Substitutions in a minibinder against a DUF1858 domain-containing protein

The starting design was an 82-residue helical minibinder that met its target, a DUF1858 domain-containing protein from the Terrabacteria group, mainly through helices 1 and 3.

Target sequence: MALSVDSKIKVLSKNAEASAIISEYSAGFSTDPQMKMVAGLTLRKLASFPQAAELAEHLDEIDERLKAIEE

Starting design: SKEEEEAFEELEFMANAVEAKEEEASEEDRKKVKAFKALSKAARKIKKLVEKSKNEERRKKYVKTIRELMREMIEIAEELSN

Folding the sequences together gives this model.
Amino acid sequence: MALSVDSKIKVLSKNAEASAIISEYSAGFSTDPQMKMVAGLTLRKLASFPQAAELAEHLDEIDERLKAIEE
Amino acid sequence: SKEEEEAFEELEFMANAVEAKEEEASEEDRKKVKAFKALSKAARKIKKLVEKSKNEERRKKYVKTIRELMREMIEIAEELSN
């Protein structure tokens, strides 16, 4: 199943490869309890938050890497 | 203080998350989103008390209350089906 920045954070956080990629740009992605508040949102939506500027800056790069995951 | 600043930053992240959930909420999830809004509003009111208070012990108690409210929001979030 193809992953992308339009995948839900819940789905991305359960995938080890996706979590590792996203954590490079947002260190607390897989560990911060606050992330449970956004689990039902897409990564693209999370990137719209003022606190997620680094994700937003690299969103296209992240999307390319997520889509390259084979599963 | 640093502890106050960290708590306030976390509160703003959670408030943004509540707004996003409200935009996408199904009818079934609306009660939980309403609970999120109530907790967020309560925490923001207490934040104003921290900003007004010069009593350091009272400010510490208020910050602790804010963190308790945020913890409740996280527990509710685990029950959402989005």

On binder helix 1, F13 lay against target Q34, V38, L46 and F49, while A17 and A20 extended the nonpolar contact over target M37, L41 and F49. Binder residues from all three helices gathered around target M37. Salt bridges joined binder E23 to target K45 and binder E78 to target K36. Below, residues belong to the binder unless marked as the target's. All structures and binding effects were computed, and however plausible, none was measured.

1. The mutant carrying E9Q, F13L and E24L was expected to be a weaker binder than the starting design. It could not be placed reliably on the target. Both glutamates had only grazed the target, whereas F13 had made broad contact, so loss of the aromatic ring was a likely but unisolated cause.

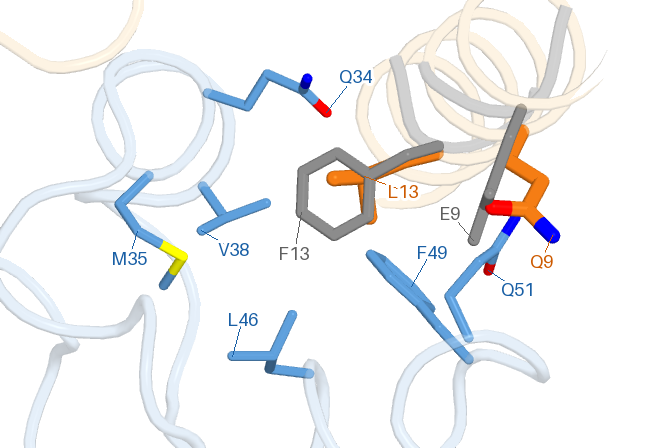
F13L and E9Q near target Q34, V38, L46, F49 and Q51, with old side chains gray, new ones orange and target residues blue. The close-ups each come from a single predicted structure, whose polar contacts are dashed; the description keeps to bonds found in a majority of the models.

2. E12D with A20F was expected to reduce affinity, and the starting design remained the working design. No dependable binding mode emerged. E12 had only brushed target Q51, but A20 had sat against target L41 and F49, where a phenyl ring may have been too large to fit.

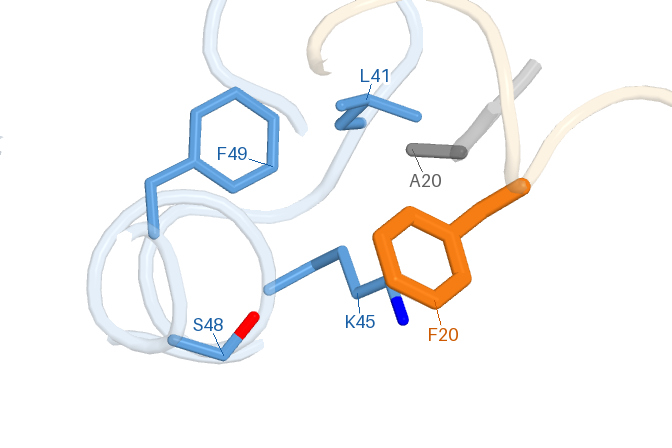
A20F beside target L41, K45 and F49, with the mutant laid onto the earlier design's pose.

3. With E10A and F13K, the modelled interaction got weaker. The mutant's position on the target was uncertain. E10 had made little contact with target Q34, so the likelier cost was a charged lysine replacing F13 among the nonpolar target residues V38, L46 and F49.

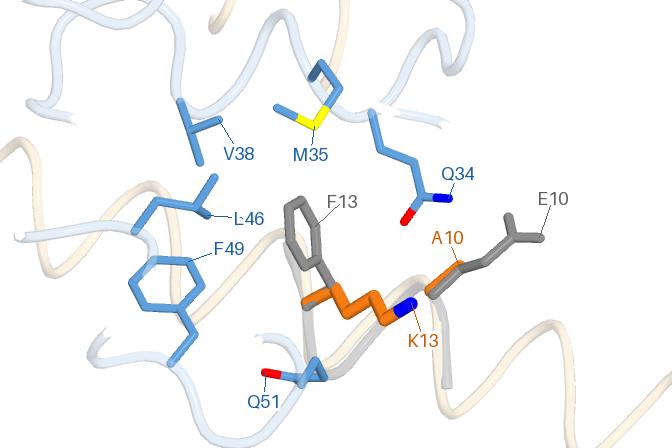
F13K and E10A near target Q34, V38, L46 and F49, overlaid on the earlier design's pose.

4. N16S, F36M and S81N together were expected to enhance affinity greatly, and this mutant became the working design. On helix 1, the smaller S16 preserved both the contact with target F49 and the hydrogen bond to target Q51. On helix 2, M36 touched target M37 more lightly than phenylalanine had. On helix 3, N81 hydrogen-bonded to the backbone of target K36, where the shorter serine had made no lasting contact, and I74 gained contact with target M37. Better anchoring of helix 3 may have helped, but the substitutions' effects could not be separated.

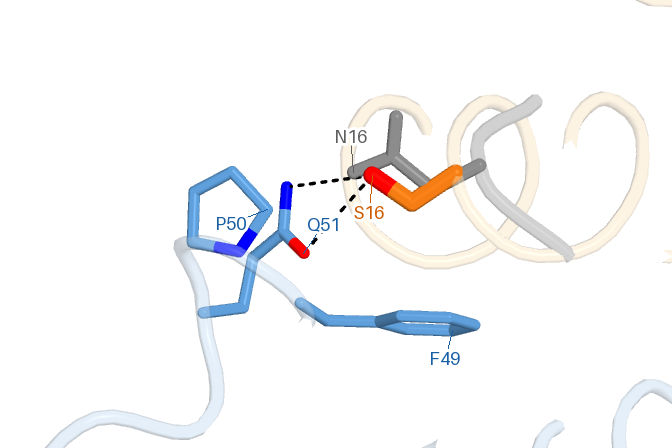
N16S beside target F49, P50 and Q51.

5. E12T and F13L made the modelled interaction much weaker than that of the new working design. No reliable complex was obtained. E12 had formed a backbone hydrogen bond with target Q51, and F13 had spanned target Q34, V38, L46, F49 and Q51. Leucine, though hydrophobic, probably could not cover so wide a surface.

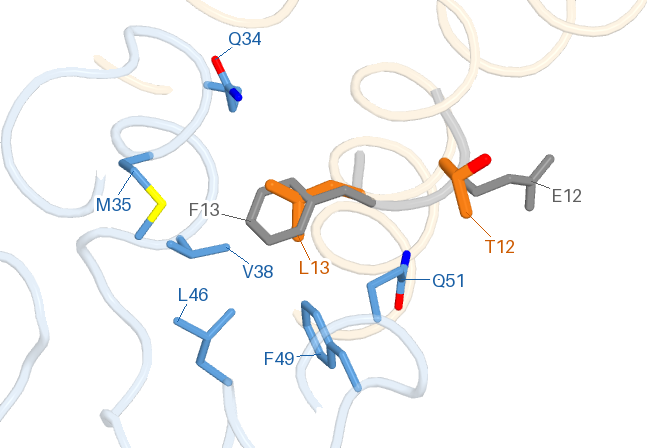
F13L and E12T with target Q34, V38, L46, F49 and Q51.

6. The combination of M36F and M73I was expected to give a much weaker binder. I73 on helix 3 still met target M37, but F36 made no consistent contact, and K21 stopped resting against that methionine. New contacts from E10 to target Q34 and from A20 to target K45 did not compensate. Flexible methionines may fit around target M37 better than a rigid ring or a branched side chain.

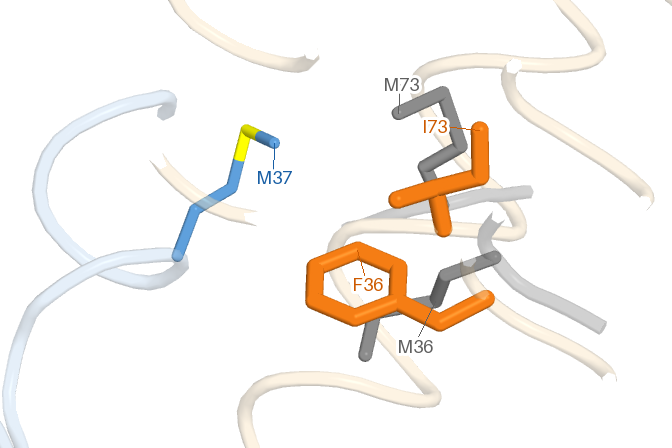
M73I and M36F around target M37.

7. M36I paired with M73Y was expected to reduce affinity. Y73 lay against target M37 and hydrogen-bonded to its backbone, while I36 had no stable contact. F13 and M70 also reached target M37, but A17 and K21 lost it, including the hydrogen bond from K21. The pair appeared to rearrange this site, trading away existing contacts for new ones.

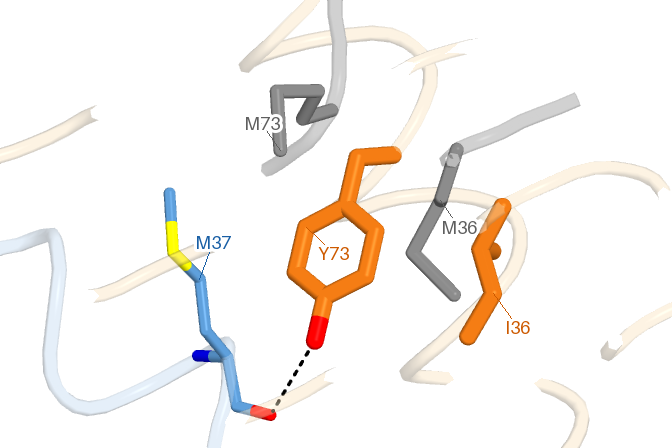
M73Y and M36I around target M37.

8. With E10R and M14Q, the modelled interaction got stronger, and both helix 1 substitutions were carried forward. Where E10 had scarcely reached target Q34, R10 lay against it, made a backbone hydrogen bond with it and formed a salt bridge with target D32. Q14 retained methionine's contacts with target Q34 and M37 and added a hydrogen bond to the former. A positive charge and an amide plausibly suited this acidic, polar edge of the site.

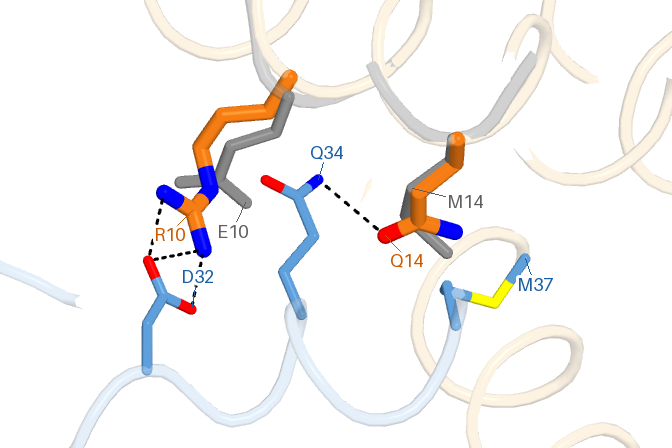
M14Q and E10R with target D32, Q34 and M37.

9. R10Y, E12T and N81I were expected to reduce affinity sharply. The mutant had no well-defined placement. Tyrosine could not reproduce the salt bridge to target D32, nor could an isoleucine side chain hydrogen-bond to the backbone of target K36. Either loss, or the change beside target Q51, could have contributed.

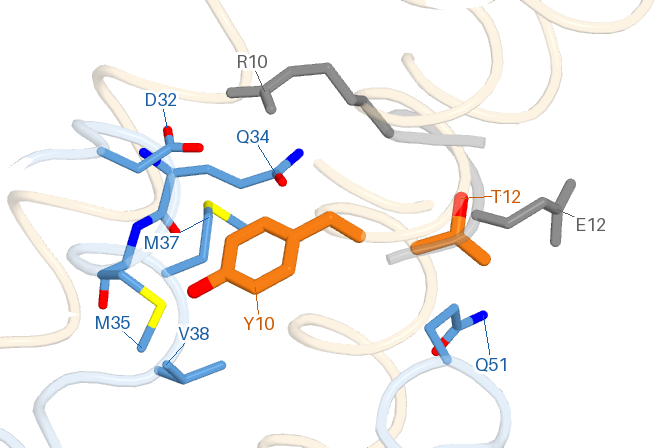
R10Y and E12T near target D32, Q34 and Q51, overlaid on the earlier design's pose.

10. Introducing E12K and M36F gave a mutant expected to be a far weaker binder. Its contacts could not be assigned with confidence. The substitutions reversed a charge beside target Q51 and returned a ring to the vicinity of target M37, but the modest earlier contacts did not explain so large an effect.

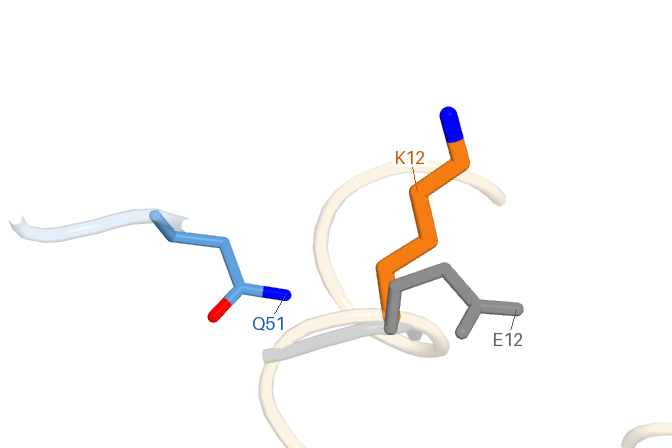
E12K beside target Q51.

11. After V18N and A20D, the modelled interaction got much weaker. No trustworthy bound arrangement was found. V18 had been marginal to target M37, whereas A20 had faced target L41 and F49. Burying a carboxylate against those nonpolar side chains would probably be costly.

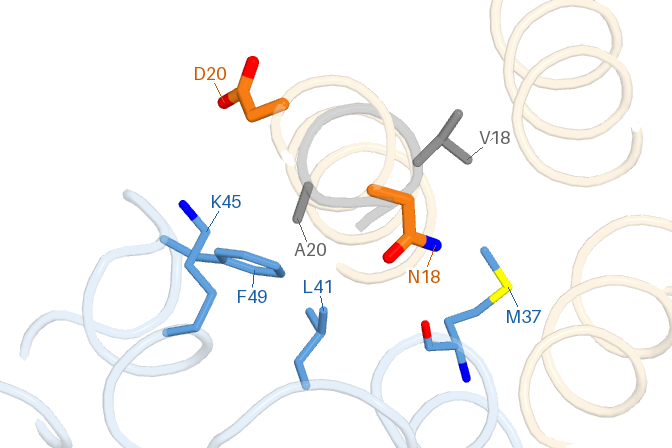
A20D and V18N near target M37, L41, K45 and F49, overlaid on the earlier design's pose.

12. F13L combined with M36F was expected to reduce affinity greatly. L13 still touched target Q34 and F49 but fell short of target V38, L46 and Q51, and F36 made no persistent contact. Q14 also lost its hold on target Q34 and M37, although E12 gained contact with target Q51 and N81 with target G40. The smaller footprint supported a need for the ring at position 13, with M36F possibly sharing responsibility.

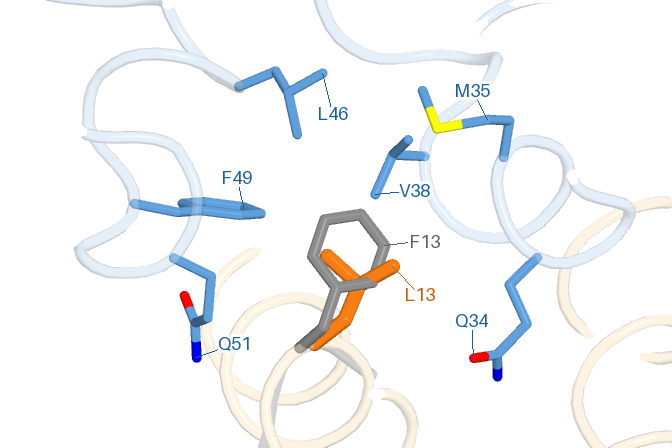
F13L with target Q34, V38, L46, F49 and Q51.

13. K21I and A77T left the modelled interaction essentially unchanged and were not adopted. I21 lost lysine's hydrogen bond to the backbone of target M37 and only skimmed target M37 and L41. T77 on helix 3 met target M37 as alanine had. A20 gained target K45, while I74 lost target P33 and N81 lost its hydrogen bond to target K36. Neither hydrogen bond therefore seemed indispensable here.

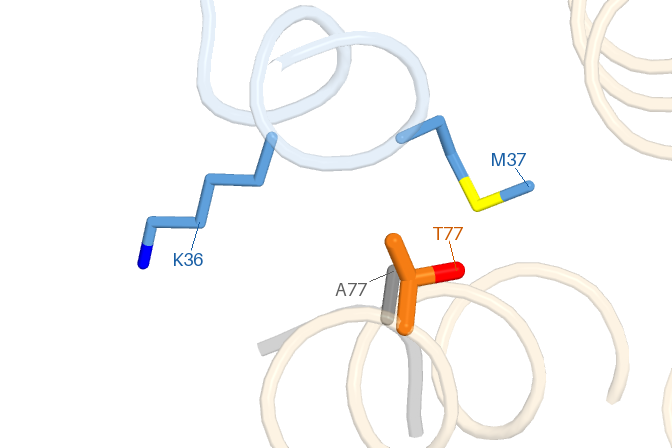
A77T beside target K36 and M37.

14. The mutant with K21L and E24Q was expected to be a stronger binder and became the working design. L21 gave up lysine's contacts with target M37 and settled against target L41. Q24 also lay against target L41, which glutamate had hardly reached, and hydrogen-bonded to the backbone of target G40. A20 added contact with target K45. This uncharged target loop appeared to suit a leucine and a neutral amide, which unlike a carboxylate can donate a hydrogen bond, though neither substitution was tried alone.

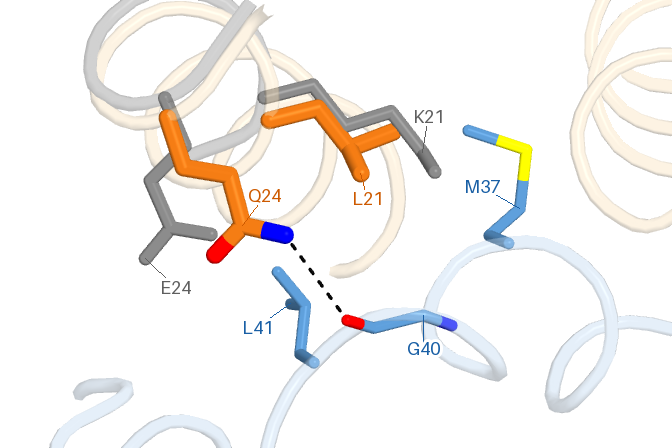
K21L and E24Q with target M37, G40 and L41.

15. M73Y and E78D weakened the modelled interaction considerably. Y73 maintained contact with target M37, but D78 lost the salt bridge to target K36 and most of its contact with that lysine. Hydrogen bonds around target Q34 also shifted, and the one from Q14 disappeared. Aspartate was probably too short despite its matching charge, although tyrosine, also present in mutant 7, may have added to the cost.

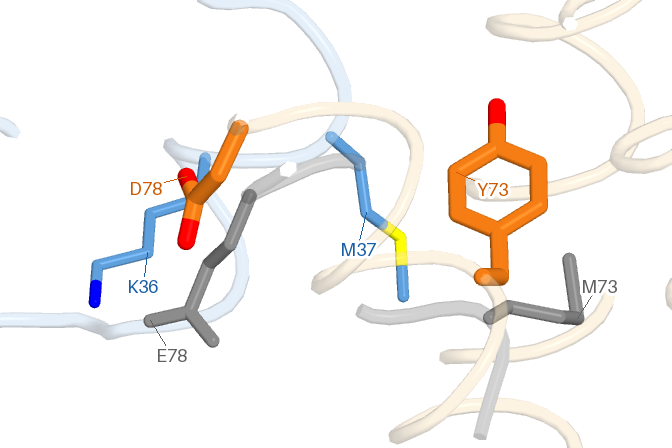
M73Y and E78D with target K36 and M37.

16. S16G together with L21E was expected to yield a much weaker binder. G16 lost serine's contacts with target F49 and Q51, and E21 no longer engaged target L41. E12 also lost its hydrogen bond to target Q51, and A20 parted from target K45 and F49. Glycine may have loosened helix 1, while glutamate was probably a poor partner for a leucine side chain.

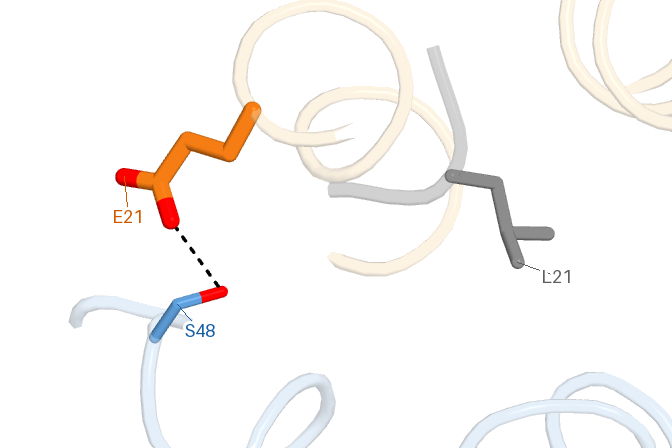
L21E near target S48, with the old binder laid onto the new pose.

The best design overall was mutant 14, which carried E10R, M14Q, N16S, K21L, E24Q, F36M and S81N. Its interface was predicted with confidence, and it was expected to be a far stronger binder than the starting design.

Final design: SKEEEEAFERLEFQASAVEALEEQASEEDRKKVKAMKALSKAARKIKKLVEKSKNEERRKKYVKTIRELMREMIEIAEELNN

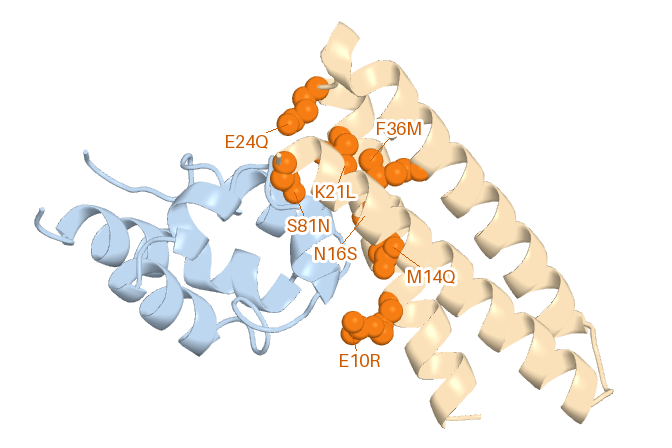
The whole final complex, with the target pale blue, the binder pale orange and side chains that differ from the start as orange spheres.

The predictions favored a nonpolar center on helix 1: aromatic F13 across target V38, L46 and F49, small alanines at 17 and 20, and leucine at 21 against target L41. They also favored flexible methionines at 36 and 73 around target M37, alongside I74 and A77. At the rim, the preferred design paired long charged side chains with their opposites: R10 with target D32, E23 with target K45 and E78 with target K36. Neutral polar residues at 14, 16, 24 and 81 supplied hydrogen bonds to target Q34, Q51, G40 and K36, respectively, and E12 stayed beside target Q51.

Because substitutions always came in groups, these preferences remained inferences. The predictions argued against leucine or lysine at 13, bulk or charge at 20, rings or branched side chains at 36 and 73, glycine at 16, glutamate at 21, a shorter acid at 78 and the replacements tried for E12.